How does a protein grip a surface made largely of loops, where a few greasy side chains sit among acids and arginines? It has to cover the nonpolar atoms while finding partners for the charges it takes out of water. That is the problem posed to a nanobody by this site on the copper homeostasis protein CutC homolog from Nocardioides.

The target: MSVLLEVAIRSERDVPGAEEGGADRMFLTGNEGLSPDLAATSAVLRVAQVPVRVMLRLNDSFTTNGGEFTRLVGLAEEYVALGAQGVAFGFLDADLEVDVATCRELAGRLPGVPWTFHHAIDSCLDSRRAWRDLLKLPGLDAVHASGSPRGLGVGYDDLLATAQGDERAAALMLPGTDLLPEQVPWLARAGIGQFHVGVQARPGASYKAYVDSGHVRSWRLLLDS

The starting nanobody: ELQLVESGGGLVQAGGSLTVSCAASGFISSIVGMGWSRQAPGKERELVAAINSRGSTRYADTVKGRFTISRDNAKNTLYLQMNSLKPEDTAMYYCAAAVRETPGGRGYYDKYWGQGTQVTVSG

Predicted starting complex, target first:
Amino acid sequence: MSVLLEVAIRSERDVPGAEEGGADRMFLTGNEGLSPDLAATSAVLRVAQVPVRVMLRLNDSFTTNGGEFTRLVGLAEEYVALGAQGVAFGFLDADLEVDVATCRELAGRLPGVPWTFHHAIDSCLDSRRAWRDLLKLPGLDAVHASGSPRGLGVGYDDLLATAQGDERAAALMLPGTDLLPEQVPWLARAGIGQFHVGVQARPGASYKAYVDSGHVRSWRLLLDS
Amino acid sequence: ELQLVESGGGLVQAGGSLTVSCAASGFISSIVGMGWSRQAPGKERELVAAINSRGSTRYADTVKGRFTISRDNAKNTLYLQMNSLKPEDTAMYYCAAAVRETPGGRGYYDKYWGQGTQVTVSG
């Protein structure tokens, strides 16, 4: 079974390195992890040959309101019209649990569009409930999870334990912030079949550099071993 | 930096009661929610009770009706009152807090854990 490699990209200049290195999917975000502007998105989608998912996020919290929700729907439709094959979003309620109603409503406005629940899951107070809630959502096939909002350096043991204890959660898991190569074999053995790399695909682990095909290839080879 | 310190754990007989406390210090004004999680050997950590910034509480089904979470804002202290204790409640009890991070941090809600306090229910 082939393991999916997702590579974070910020512009069309990242696409050649990600694709030549062996990415199966690219994840496009704008500044500060928010939604990219339409011109930047269009530039990426004109050159991309593998699926691109685009962040749907217009504020630095995990909540939204009716006006912003309408803007998110419109933006998602524009991204899909430009060629995005999926989107990413995530909402929490006032109890810091998954906002199932809001997520279901947004997903329902995008029939047939697969989506990623983004890193907000790591801020949920009840992780077991969060996974149960996410398993009920239509069109969701990836959850960007690290076991901790501080990334896999802190959250690795918790994420691994969740994957070992719940096959359905493991099937949705997309690790994660600050993934290390030595973590991959254990996470994959626990049933995780998709992995996200961000700055690790760039020289010096910095967004000042473009995604490098050699760095991506190293991750591809690790995942295939 | 936010610090959480638990106390009050110990050994108690089945059917008994115990209260554990969590003192918060540091960047407490940014706390948006708090809770108690527990972890028994070989098991996942699970949330047993939580209280949000508005004072609303919630409980895991396994403890509902027996445990009560409360917060003293003047002392910045979270409590978990545990009644009708059972052997299966034996675990390390951790205080957790969710903190709103400003833009530029790694996440918009960070999570902090205390070191834990052991609760052991015999019989």

Every structure and binding outcome here comes from computation rather than experiment. Residues are numbered sequentially along each chain, not by an antibody scheme. Each design is compared with the baseline, the best design so far.

## Design 1: D110N

Does D110N disrupt the binder's association with the target?

Result: Yes, predicted association is disrupted. Asp110, in the binder's CDR3 loop, forms a salt bridge with target Arg150. Asparagine keeps the shape but drops the charge, and the variant has no reliable modelled pose, suggesting that the charge matters.

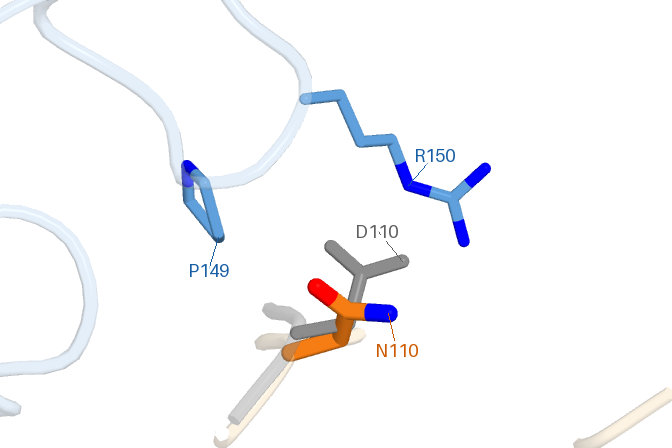
D110N beside target Pro149 and Arg150, with the old side chain gray, the new one orange and target residues blue. These views use one predicted model apiece and draw its polar contacts as dashes; the discussion ignores those that don't recur across predictions.

## Design 2: R106E

Does the R106E variant retain less affinity than the baseline?

Result: Yes, it is predicted to retain less. Arg106 in CDR3 only grazes target Thr177, and the variant cannot be placed with confidence. Repulsion between the new glutamate and nearby target Glu32 is one possible cause.

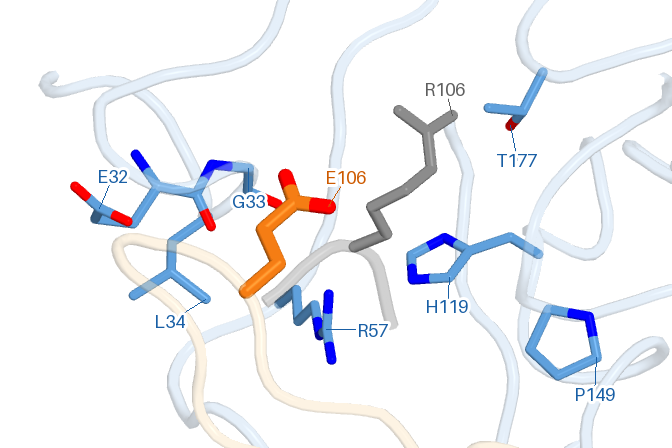
R106E laid onto the baseline pose, near target Glu32, Arg57 and Thr177.

## Design 3: G33Y

Which binds more tightly, the G33Y variant or the baseline?

Result: The baseline does, by prediction. The binder's Gly33, in CDR1, makes no consistent target contact, and tyrosine leaves the pose uncertain. The ring may be too large for the space.

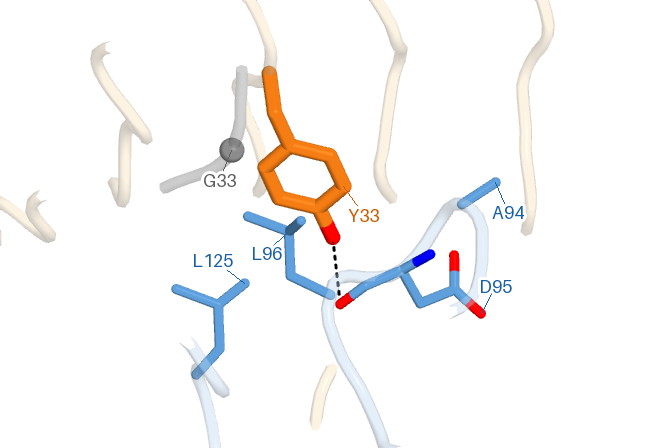
G33Y with target Ala94, Asp95, Leu96 and Leu125.

## Design 4: N52S and D110A

Do N52S and D110A together disrupt association?

Result: Yes, predicted association suffers badly. Asn52 in CDR2 hydrogen-bonds to target Asp95, which the shorter serine may not reach, and alanine cannot replace Asp110's salt bridge to target Arg150. No dependable pose emerges, and the blame cannot be divided between the edits.

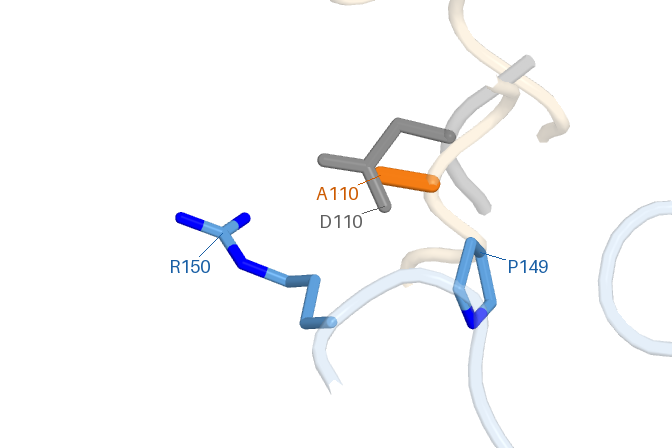
D110A with target Pro149 and Arg150.

## Design 5: Y109Q

Does the Y109Q variant retain less affinity than the baseline?

Result: Yes, its computed affinity is lower. Tyr109 in CDR3 rests against target Phe62, Leu96 and Ser123, and its backbone hydrogen-bonds to that serine. Polar glutamine probably covers this largely greasy patch poorly, though the variant's pose is unresolved.

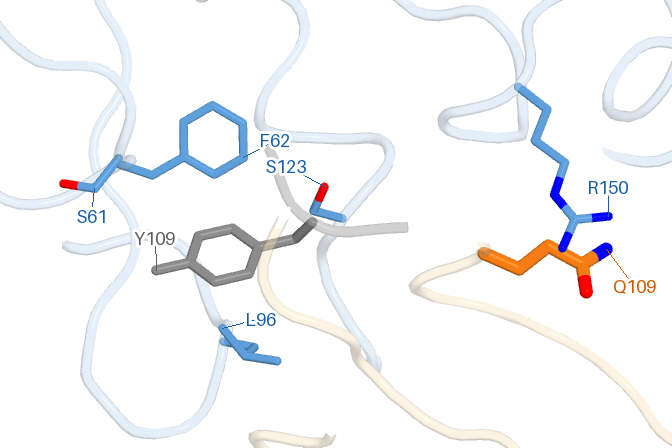
Y109Q laid onto the baseline pose, near target Phe62, Leu96 and Ser123.

## Design 6: R58G and G104Y

Which binds more tightly, the variant with R58G and G104Y or the baseline?

Result: The baseline, by a wide predicted margin. Arg58 in CDR2 lies against target Asp95 and Glu97, hydrogen-bonding to the backbone of the first and pairing with the charge of the second. Glycine removes that side chain, while tyrosine adds bulk where CDR3's Gly104 brushes target Glu32. Either edit could explain the failure to find a clear pose.

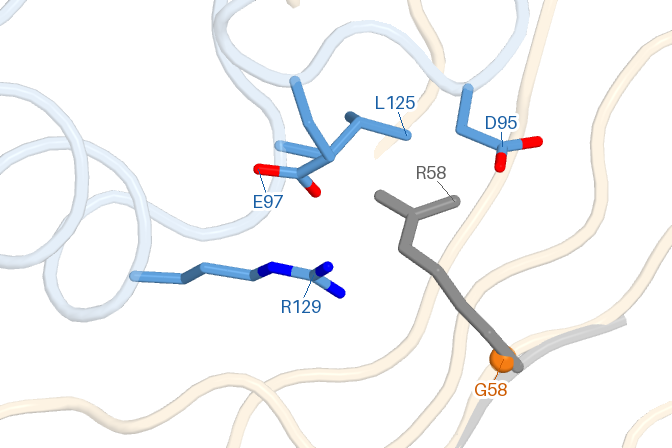
R58G laid onto the baseline pose, near target Asp95, Glu97 and Arg129.

## Design 7: Y109M

Does Y109M disrupt association?

Result: Yes, modelled association weakens. Methionine still touches target Phe62, Leu96 and Ser123 and keeps the backbone hydrogen bond, so the contacts alone do not explain the drop. A flat, rigid ring may fit better than a flexible chain.

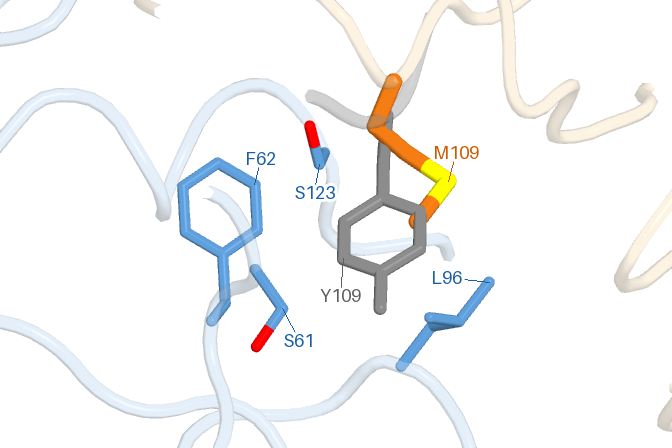
Y109M with target Ser61, Phe62, Leu96 and Ser123.

## Design 8: Y109V and K111M

Does the variant with Y109V and K111M retain less affinity than the baseline?

Result: Yes, it is predicted to retain far less. Lys111 in CDR3 hydrogen-bonds to the backbone of target Asp122 and Cys124 and leans on Pro149. Methionine's side chain cannot donate those bonds, and valine is much smaller than the binder's Tyr109. Both losses may contribute, but there is no trustworthy pose to check.

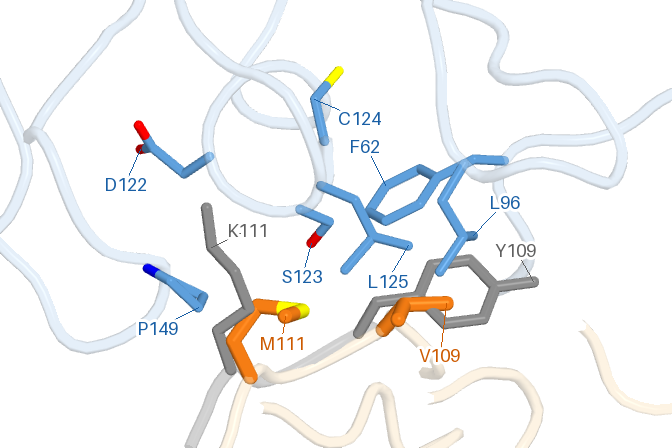
Y109V and K111M with target Phe62, Leu96, Asp122, Cys124 and Pro149.

## Design 9: V32L

Which binds more tightly, the V32L variant or the baseline?

Result: The V32L variant, by prediction, and it becomes the baseline. Val32 in CDR1 scarcely reaches target Leu96, whereas the longer leucine settles against it, probably burying more nonpolar surface. The binder's Ala98 now meets Leu96 too, and its Tyr109 gains contact with target Ser61 and a hydrogen bond to the Phe62 backbone.

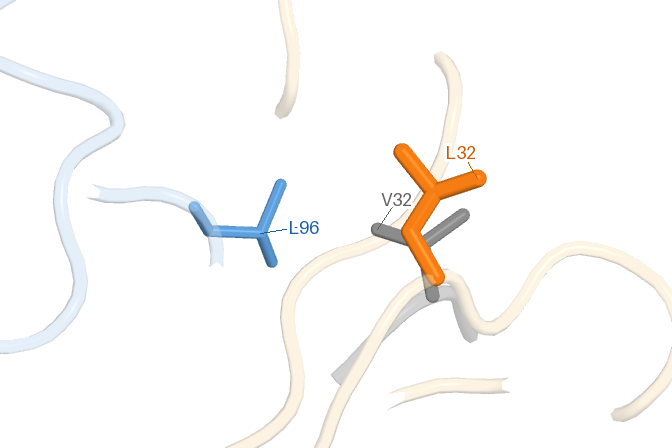
V32L with target Leu96.

## Design 10: P103Y

Does P103Y disrupt association?

Result: Yes, predicted association is disrupted. Neither proline nor tyrosine at this CDR3 position holds a contact with the target, but the binder's framework Glu46 loses its salt bridge to target Arg128. The effect looks indirect, perhaps through loop shape.

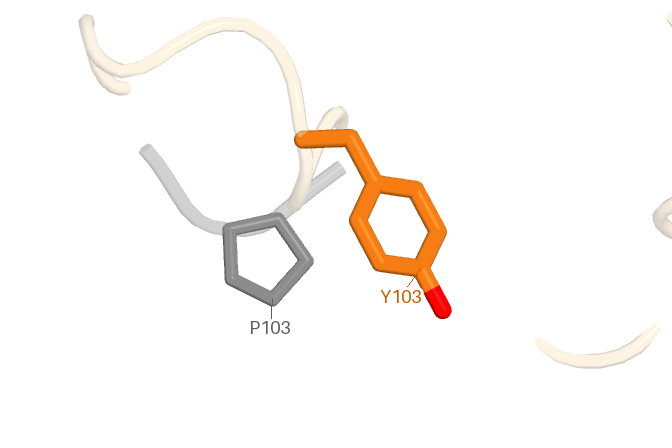
P103Y, with no target residue close enough to draw.

## Design 11: Y108E and D110G

Does the variant with Y108E and D110G retain less affinity than the baseline?

Result: Yes, it is expected to retain less. Tyr108 in CDR3 sits against target Phe62 and Pro149, while glutamate instead touches and hydrogen-bonds to target His119. Glycine at binder position 110 gives up the salt bridge to target Arg150. The new bond apparently does not repay the combined losses.

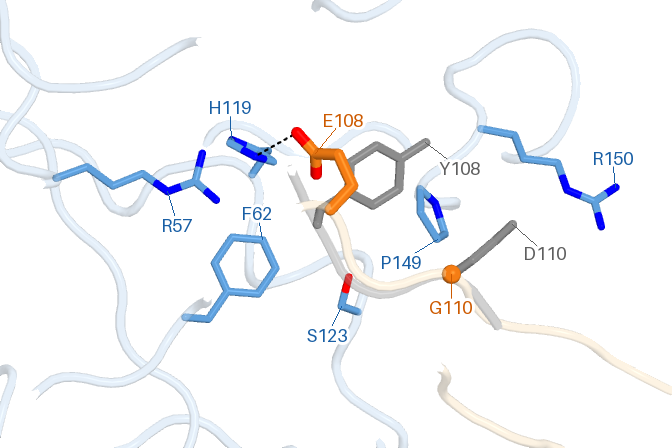
Y108E and D110G with target Phe62, His119, Pro149 and Arg150.

## Design 12: A98V and P103Y

Which binds more tightly, the variant with A98V and P103Y or the baseline?

Result: The variant, by a large predicted margin, so both edits join V32L in the baseline. Ala98 in CDR3 contacts target Leu96, and branched valine reaches both Leu96 and Leu125. The binder's Tyr103 still has no steady partner. Because P103Y alone is unfavorable, the gain most likely comes from valine filling space beside the two leucines.

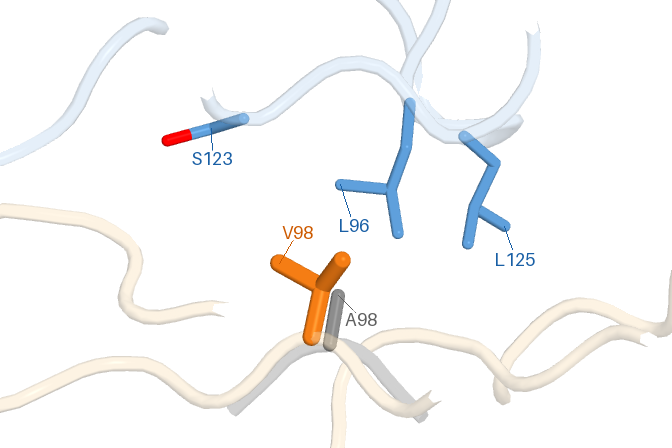
A98V with target Leu96, Ser123 and Leu125.

## Design 13: R58D and V98L

Do R58D and V98L together disrupt association?

Result: Yes, predicted association is severely disrupted. The binder's Arg58 now forms salt bridges with target Asp95 and Glu97, so aspartate would set acid against acid. Leucine may also overfill the space Val98 occupies beside target Leu96 and Leu125. The pose is uncertain, and neither edit is tested alone.

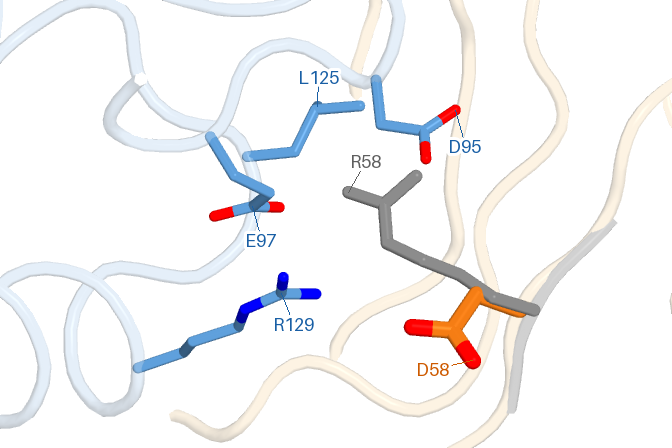
R58D laid onto the baseline pose, near target Asp95, Glu97 and Arg129.

## Design 14: G33V

Does the G33V variant retain less affinity than the baseline?

Result: No, predicted affinity is about the same, and the baseline keeps glycine. Valine presses on target Leu96 and Leu125, which glycine hardly touches. Target Arg128 switches from binder Glu46 to Glu44, and target Asp60 from binder Arg100 to Arg106, which also pairs with target Glu32. The binder's Arg58 loses its hydrogen bond to the target backbone. These gains and losses seem to cancel.

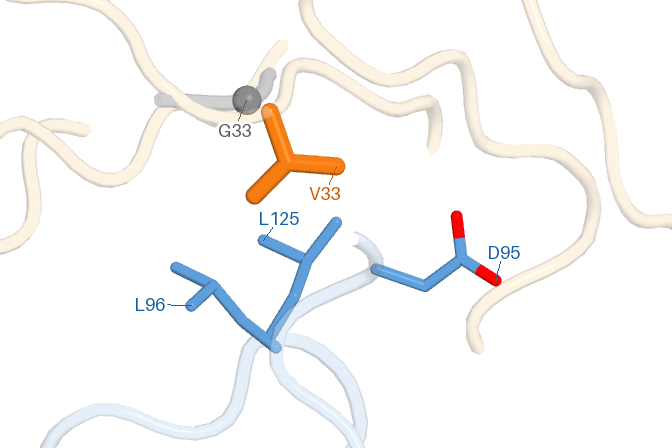
G33V with target Asp95, Leu96 and Leu125.

## Design 15: R100Y

Which binds more tightly, the R100Y variant or the baseline?

Result: The R100Y variant is predicted to, and the edit is kept. Arg100 in CDR3 pairs with target Asp60 and touches Ser61, whereas tyrosine only skims Asp60. The binder's Arg106 takes over, forming salt bridges with target Asp60 and Glu32. That rearrangement may outweigh the packing lost between binder Leu47 and target Leu125, and between binder Tyr109 and target Leu92.

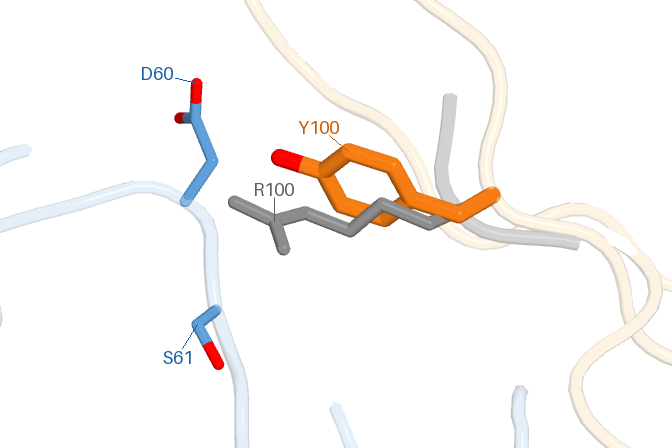
R100Y with target Asp60 and Ser61.

## What this target wants

The best design overall carries V32L, A98V, R100Y and P103Y. It has a confidently modelled interface and is predicted to bind far better than the start.

Its sequence: ELQLVESGGGLVQAGGSLTVSCAASGFISSILGMGWSRQAPGKERELVAAINSRGSTRYADTVKGRFTISRDNAKNTLYLQMNSLKPEDTAMYYCAAVVYETYGGRGYYDKYWGQGTQVTVSG

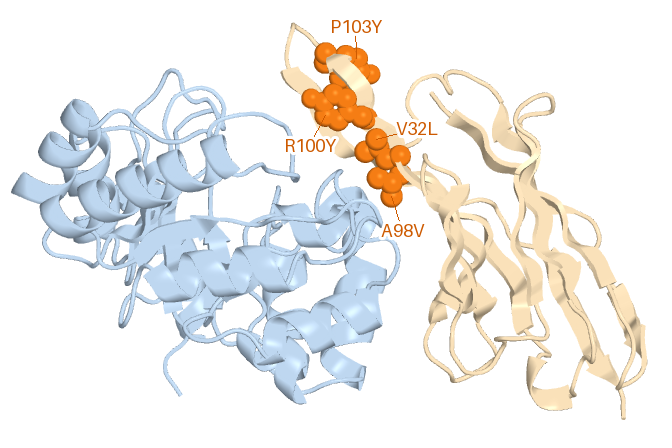
The final complex, with the target pale blue, the binder pale orange and side chains that differ from the start as orange spheres.

The predictions favor a closely fitted nonpolar center. The binder's Leu32 and Val98 cover target Leu96, with the valine also reaching Leu125. At binder position 109, against target Phe62, tyrosine beats both glutamine and methionine.

Around that center, they favor complementary charges: binder Arg58 for target Asp95 and Glu97, binder Arg106 for target Glu32 and Asp60, binder Asp110 for target Arg150, and framework Glu44 and Glu46 for target Arg128. The binder's Asn52, Lys111 and Tyr112 add hydrogen bonds. Not every salt bridge needs keeping, since tyrosine outperforms arginine at position 100.

On the binder, the predictions argue against neutralizing Asp110, reversing the charge of Arg106, or putting tyrosine at position 33, where valine is tolerated. Replacing Arg58 or Lys111 also looks risky, although that evidence comes only from paired edits.